Side-chain replacements in a minibinder against a Novosphingobium COG3650 family protein

A phenylalanine on a β-strand was the most distinctive residue of the target site, an aromatic ring amid glycines, valines and small hydroxyl-bearing side chains, with basic residues nearby. The target was a COG3650 family protein from Novosphingobium, possibly a single domain of it, and the binder was a 70-residue minibinder. All structures and outcomes here were computed predictions, with no experimental check.

Target sequence: MPGDAADHRPWNGITAQETVHFMGTEPFWNGTVGPRGLTYATPGDEKGETAPVTRFAGRGGVSFSGVLSDKPTTLVVTPGECSDGMSDARYPFIVTLRIGETTLKGCGWTDREPRSRTGG

Starting binder: GKTLTVTPDPNGDRDLWIFEVTDDDGNKYKVIILLQGDKLYVFVQEKDEDDYPEYSVTRDGNTFTITLLN

Backbone model:
């Protein structure tokens, strides 16, 4: 709970065994991250690039660190309603991806916390 | 407990900052600071350890002070 000043424990909303699916639309990118590593894909490289990652849980979110295309890479997943800006889908997580000097914002979900649709 | 101090560069990325910090005993830490709207996330991990330290965070302007709790 963010309102409890004595709660210094790591966030447990996504476990180390879970896979986070993610996507973004400006530009289009997608992938997964979890125990099998981080896969980052685009329309021009649909199979994507997969790299091992180290997972860090913080207060209110989780981060994953590795290397993609020889660039330091960090992906941070935090809870929050997220929209792709192109559909009525709603996502339970916000994803911030840094590859080298480029920072991308997108949305994420897991099997336990799937995406949904508003208004049908 | 030990204190780590980081000051994000205001001319760099304004939403996500990543630091490597060394305490007085030579222990190395990775610190990630993420600002999402009005929410602030701080992630601290001791490098080369399978340890998630307990910590508290205070902010004064652009300077974050992280106190490691044993």

Each mutant was built on, and compared with, the template, meaning the best design up to that point.

The first mutant changed isoleucine 32 to valine and phenylalanine 43 to tyrosine. On the binder's third strand, Ile32 had grazed target Ser63, Thr74 and Val76. On the fourth, Phe43 had rested against target Gly58, Gly61, Val62 and Val76. The model indicated impaired binding and could not place the mutant reliably. Glycines let a ring lie close to the backbone, perhaps leaving no room for an added hydroxyl, but the shorter side chain at 32 could also have been responsible.

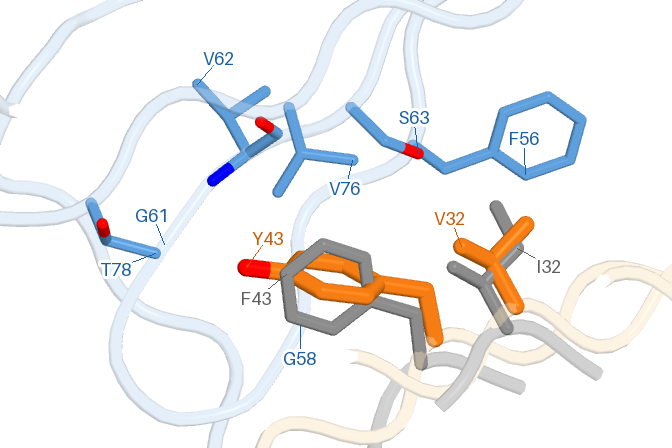
Phenylalanine 43 to tyrosine and isoleucine 32 to valine near target Phe56, Gly58, Val62 and Val76, with old side chains gray, new ones orange and target residues blue. Each close-up shows one of several predicted models, with close polar atoms joined by dashes; the description keeps to bonds found in a majority of the models.

Leucine 34 to phenylalanine was paired with leucine 69 to lysine. Leu34, on the third strand, had packed against target Val76 and Thr96, while Leu69, in a loop, only brushed target His8. Together the replacements were a predicted setback for binding, and no dependable pose emerged. A rigid ring may have fitted the valine and threonine less well than leucine, although the new charge at 69 was not ruled out.

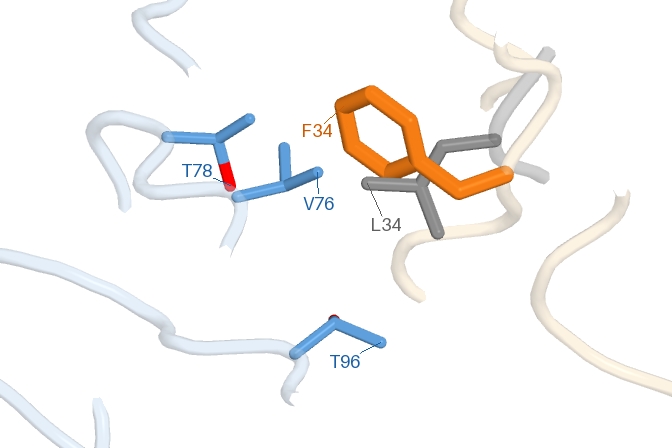
Leucine 34 to phenylalanine beside target Val76, Thr78 and Thr96.

Serine 56 to threonine altered a fifth-strand residue that lay just within reach of target His8 and Arg59. Following the replacement, the complex showed about the same predicted binding. Thr56 made no lasting contact, while elsewhere binder Asp15 settled against target Lys105. The position seemed too peripheral for an extra methyl group to matter, and the template was kept.

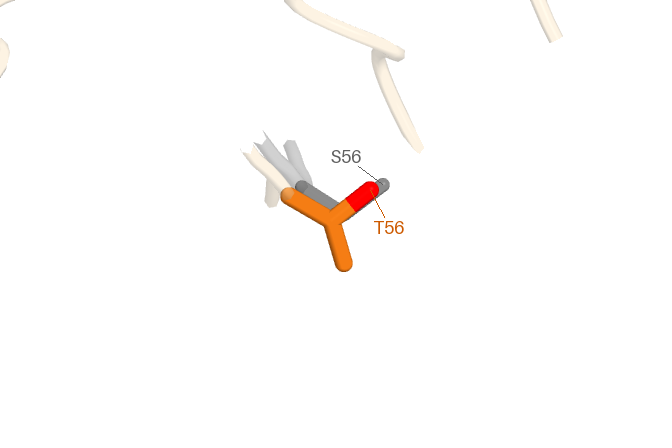
Serine 56 to threonine, with the old binder laid onto the new pose and no target residue close enough to draw.

On the second strand, one mutant combined leucine 16 to glutamate with isoleucine 18 to arginine. Leu16 had lain against target Arg98 and hydrogen-bonded to it through the backbone, and Ile18 had covered target Thr74. Predicted binding went down sharply, with no trustworthy placement of the binder. Both replacements put charges where hydrocarbon had met the target, which probably made burial costly, but their effects could not be separated.

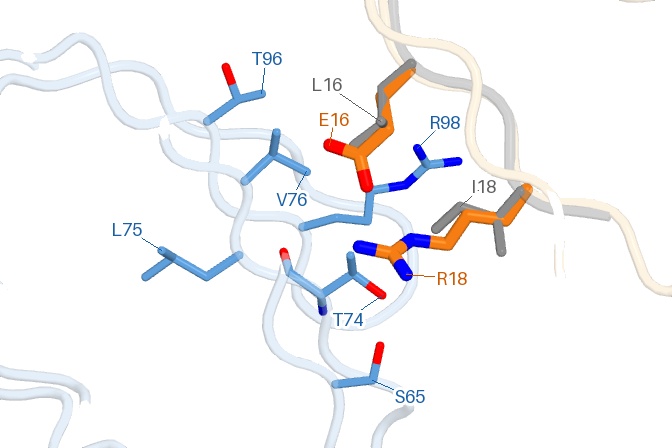
Leucine 16 to glutamate and isoleucine 18 to arginine, laid onto the earlier pose near target Thr74, Val76, Thr96 and Arg98.

Isoleucine 18 to phenylalanine kept the side chain over target Thr74 nonpolar while enlarging it. Predicted binding by this mutant trailed that of the template, and its pose was uncertain. Hydrophobicity alone was evidently insufficient, and the compact, branched shape of isoleucine may have suited the space better than a flat ring.

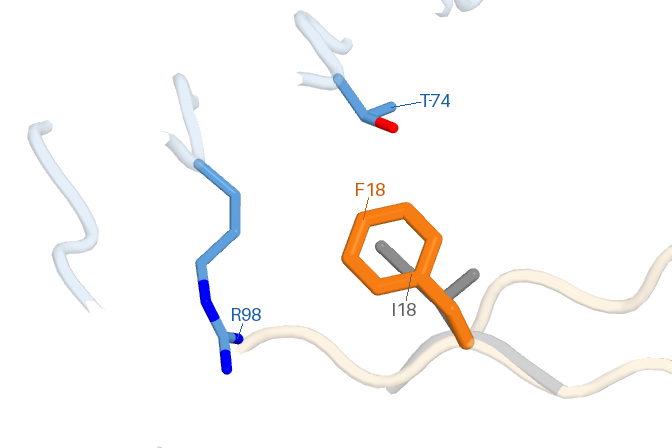
Isoleucine 18 to phenylalanine beside target Thr74 and Arg98.

Glutamate 46 to proline, on the fourth strand, came with glutamate 54 to aspartate, in the following loop. Neither glutamate had held a steady contact with the target. The model indicated greatly improved binding. Pro46 lightly touched target Phe56, and Asp54 formed a hydrogen bond to target His8 and a salt bridge with Arg59. Binder Tyr52 also gained packing on target Gly58 and a hydrogen bond to the Arg59 backbone. Proline may have stiffened the approach to the loop, and the shorter acid may have positioned its charge better, but neither could be credited alone. This mutant became the template.

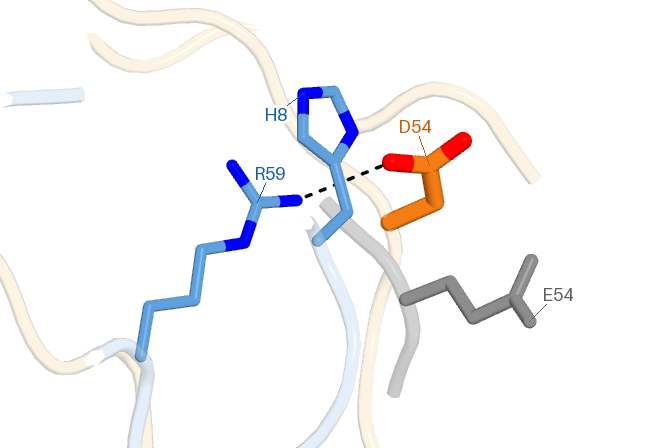
Glutamate 54 to aspartate beside target His8 and Arg59.

Leucine 16 to methionine came next. In the new template, Leu16 packed on target Thr96 and retained its backbone hydrogen bond to Arg98. The replacement was neutral for predicted binding. Met16 kept that bond and spread across target Val76, Thr96 and Arg98. Binder Ile32 also came to rest on Val76, while Asp54 lost its bond to target His8. A flexible nonpolar side chain apparently served as well as leucine, but the wider contact brought no advantage and was not carried forward.

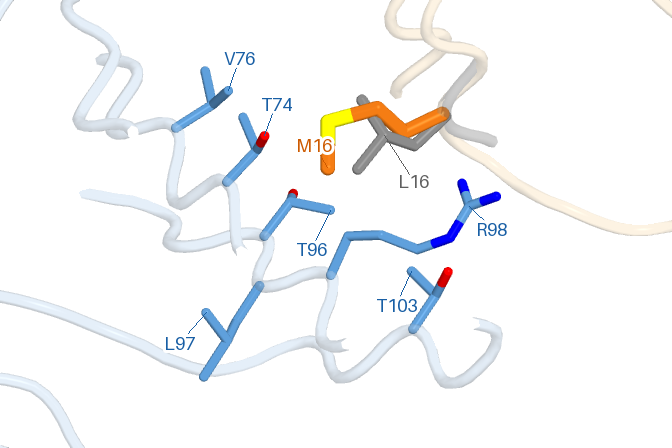
Leucine 16 to methionine near target Val76, Thr96 and Arg98.

Lysine 30 to arginine was combined with valine 44 to tryptophan. From the third strand, Lys30 had hydrogen-bonded to target Ser65 and Thr74, and from the fourth, Val44 had skimmed target Phe56. The modelled complex showed impaired binding. Arg30 reached only Ser65, and Trp44 found no steady partner. Binder Ile32 gained packing on target Thr74 and Pro53 a backbone bond to target Arg59, but Tyr55 lost its own backbone bond to that arginine, and both Phe43 and Tyr52 left target Phe56. Either larger side chain could have shifted the fit.

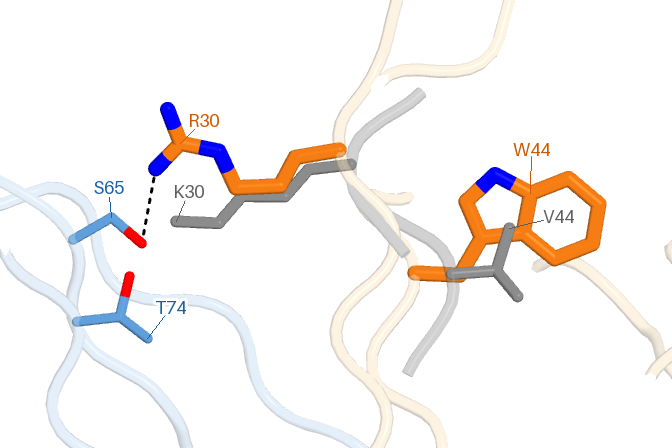
Lysine 30 to arginine and valine 44 to tryptophan, with target Ser65 and Thr74.

Aspartate 54 to phenylalanine removed the loop carboxylate that engaged target His8 and Arg59. Predicted binding stayed about level. Phe54 packed on His8, with neither the hydrogen bond nor the salt bridge. Ring packing may have compensated, or those polar contacts may have contributed little, as is common for exposed charges. Either way an acid did not seem essential here, though the template kept Asp54.

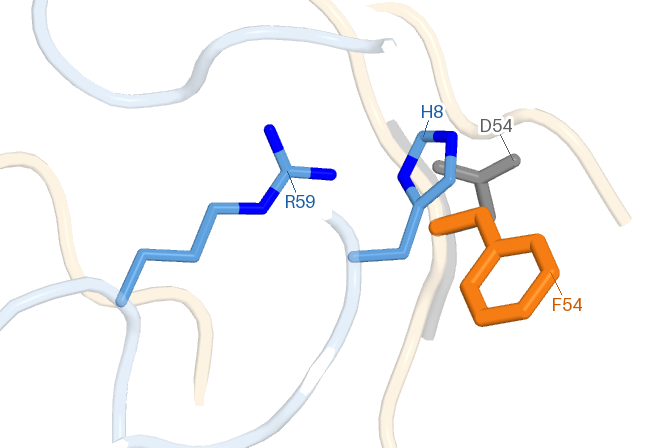
Aspartate 54 to phenylalanine beside target His8 and Arg59.

Aspartate 13 to tyrosine was made together with glutamine 45 to arginine. Asp13, in a loop, had touched and hydrogen-bonded to target Thr103, and Gln45, on the fourth strand, had lain against target Phe56. Predicted binding fell far short of the template's. Tyr13 moved to target Arg98 and Glu101, while Arg45 touched Thr54 as well as Phe56. Binder Leu16 gained target Val76, but Lys30 lost its bond to Thr74 and Phe43 its contact with Ser63. Both replacements added bulk and made the binder less negative, a plausible liability against a basic site.

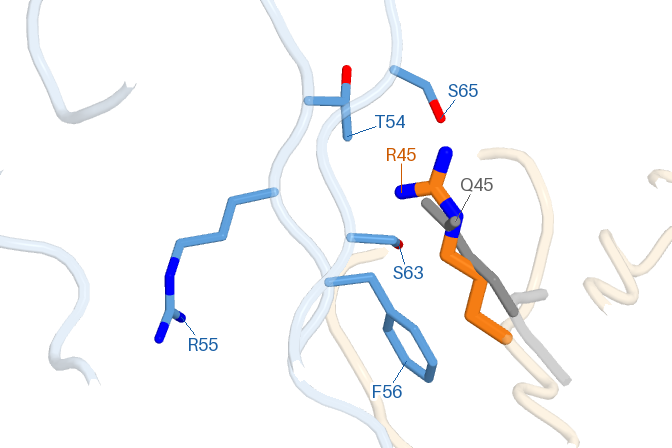
Glutamine 45 to arginine near target Thr54, Arg55 and Phe56.

Arginine 14 to proline changed a loop residue with no steady target contact. The model indicated improved binding. Pro14 made no lasting contact either, so direct interactions did not explain the gain. Proline may have steadied the loop carrying binder Asp13 and Asp15, or removing a positive charge may have helped near target Arg98 and Lys105. This mutant became the template, with Pro46 and Asp54 retained.

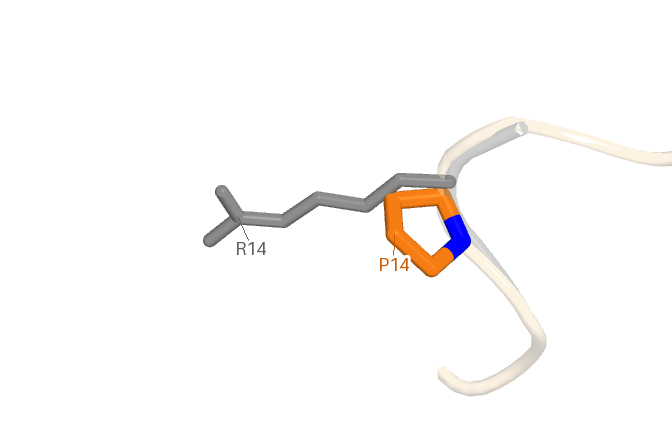
Arginine 14 to proline, with no target residue close enough to draw.

Glutamine 45 to arginine was then made alone, again replacing the amide that lay on target Phe56. It was a large predicted setback for binding. Arg45 touched target Thr54 and Phe56 as before, while binder Tyr52 lost its packing on target Arg9 and Gly58 and its bond to the Arg59 backbone. The long cationic side chain seemed to disturb the seating of neighbouring residues, and it could have accounted for much of the loss seen when it accompanied Tyr13.

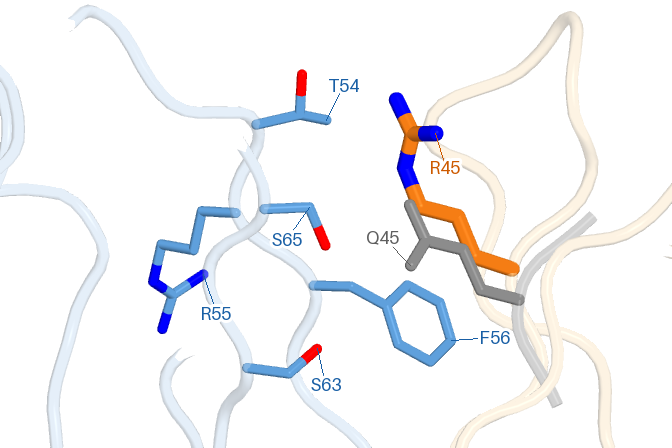
Glutamine 45 to arginine alone, near target Thr54, Arg55 and Phe56.

Proline 8 to alanine affected another loop residue that had no regular contact with the target. Afterwards the modelled complex showed essentially unchanged binding. Ala8 also stayed clear of the interface. Backbone restraint apparently mattered little at this position, and the template stood.

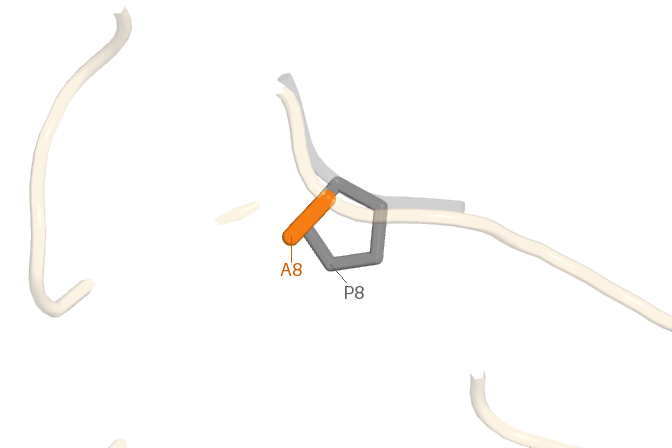
Proline 8 to alanine, with no target residue near enough to show.

Aspartate 15 to asparagine was paired with isoleucine 18 to valine. Asp15, in the loop before the second strand, had formed a salt bridge with target Lys105, and Ile18 by now touched both target Thr74 and Arg98. Predicted binding went down. The neutral Asn15 had no steady partner, and Val18 reached only Thr74. Binder Leu16 gained contact with target Val76, while Lys30 lost its bond to Thr74. The missing charge, the reduced packing or both could have been the cause.

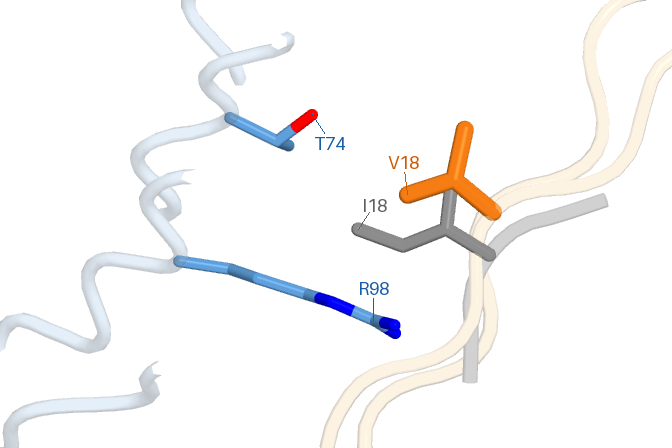
Isoleucine 18 to valine beside target Thr74 and Arg98.

Another mutant joined aspartate 13 to phenylalanine with isoleucine 18 to valine, altering the binder's contacts with target Thr103 and with Thr74 and Arg98, respectively. Its predicted binding lagged behind the template's. Phe13 lay against target Arg98 and Glu101 instead of Thr103, and Val18 again fell short of Arg98. The same shifts at binder Leu16 and Lys30 recurred. The pair left open whether the lost Thr103 hydrogen bond or the smaller side chain mattered more.

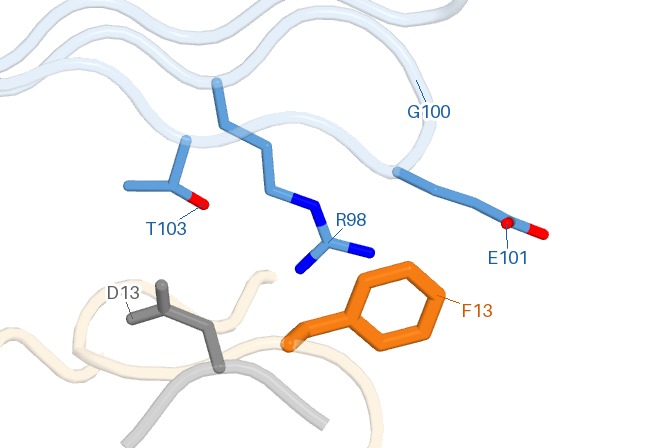
Aspartate 13 to phenylalanine near target Arg98, Glu101 and Thr103.

Isoleucine 18 to valine by itself took one carbon from the side chain spanning target Thr74 and Arg98. The model indicated impaired binding. Val18 kept only Thr74, binder Lys30 lost its bond to that threonine, and Leu16 picked up target Val76. This replacement was thus sufficient for a loss, leaving the cost of Asn15 unknown. With phenylalanine also disfavoured, position 18 appeared to need a close match in size and shape.

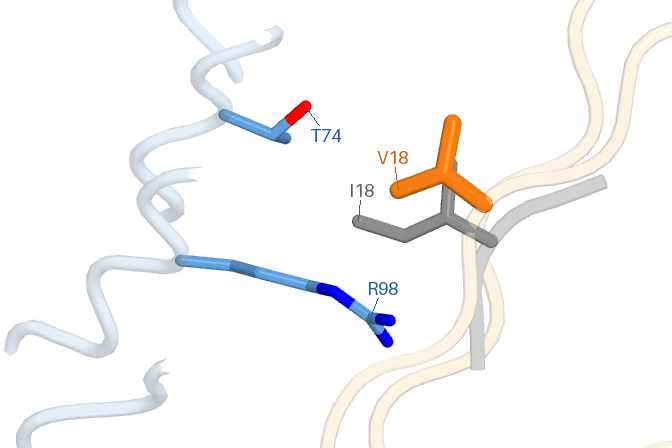
Isoleucine 18 to valine alone, beside target Thr74 and Arg98.

Aspartate 13 to phenylalanine was likewise made singly, removing the carboxylate bonded to target Thr103. It was a setback for predicted binding. Phe13 packed on target Arg98 and Glu101, as tyrosine had, and once more binder Leu16 gained target Val76 while Lys30 lost its bond to Thr74. Aromatic packing apparently could not substitute for a small hydrogen-bond acceptor whose charge complemented this basic region.

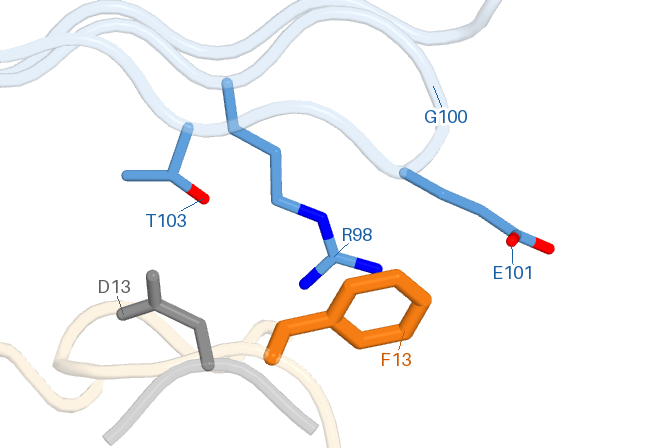
Aspartate 13 to phenylalanine alone, near target Arg98, Glu101 and Thr103.

Proline 46 to glycine replaced a rigid residue that only grazed target Phe56 with the most flexible one. The modelled complex showed severely impaired binding. Gly46 made no steady contact, and the interface rearranged. Binder Lys30 and Ile32 moved onto target Phe56 and Glu49 onto Thr54, while Ile18 lost target Arg98, Lys30 its bond to Thr74, and Phe43 its contact with Ser63. Such widespread change suggested that position 46 acted through backbone shape, although glycine's cost did not reveal how much proline had gained over the original glutamate.

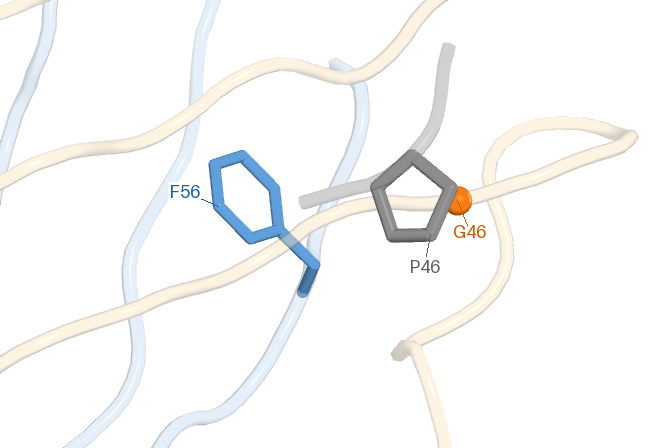
Proline 46 to glycine beside target Phe56.

The best design overall carried arginine 14 to proline, glutamate 46 to proline and glutamate 54 to aspartate. Its predicted binding was far better than that of the starting binder, and its interface was modelled with confidence.

Final binder: GKTLTVTPDPNGDPDLWIFEVTDDDGNKYKVIILLQGDKLYVFVQPKDEDDYPDYSVTRDGNTFTITLLN

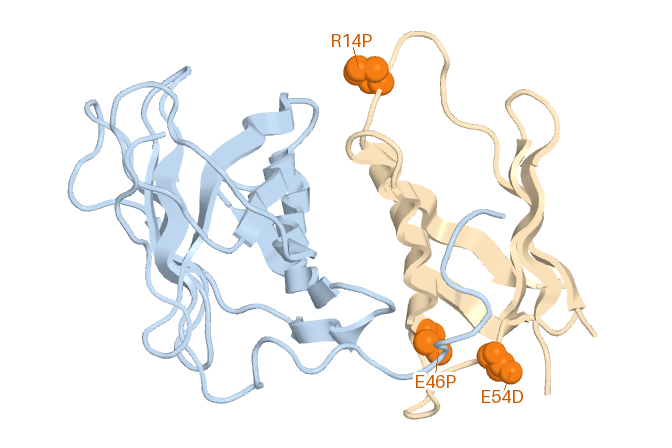
The final complex, with the target pale blue, the binder pale orange and side chains that differ from the start as orange spheres.

Against this target, the predictions favoured a closely fitted nonpolar centre. Binder Phe43 covered the glycine-rich surface beside target Phe56, and Leu34 covered Val76 and Thr96, though both were varied only in paired mutants. Position 18 did best as isoleucine over target Thr74 and Arg98, and position 16 accepted leucine or methionine. Around them, the preferred design had Asp13 on target Thr103, Asp15 near Lys105, Lys30 bonded to Ser65 and Thr74, and neutral Gln45 on Phe56. Binder Gln36 and Tyr41 met target Thr78, and Tyr52 and Tyr55 held Arg59, but these were never replaced. Position 54 took aspartate or phenylalanine about equally well.

The predictions also favoured proline at 14 and 46, probably for backbone restraint. They disfavoured arginine at 45, glycine at 46, an aromatic ring at 13, valine or phenylalanine at 18, and charges introduced together at 16 and 18. New contacts were a poor guide when they came at the expense of established ones, and loss of the bond from binder Lys30 to target Thr74 repeatedly accompanied weaker predicted binding.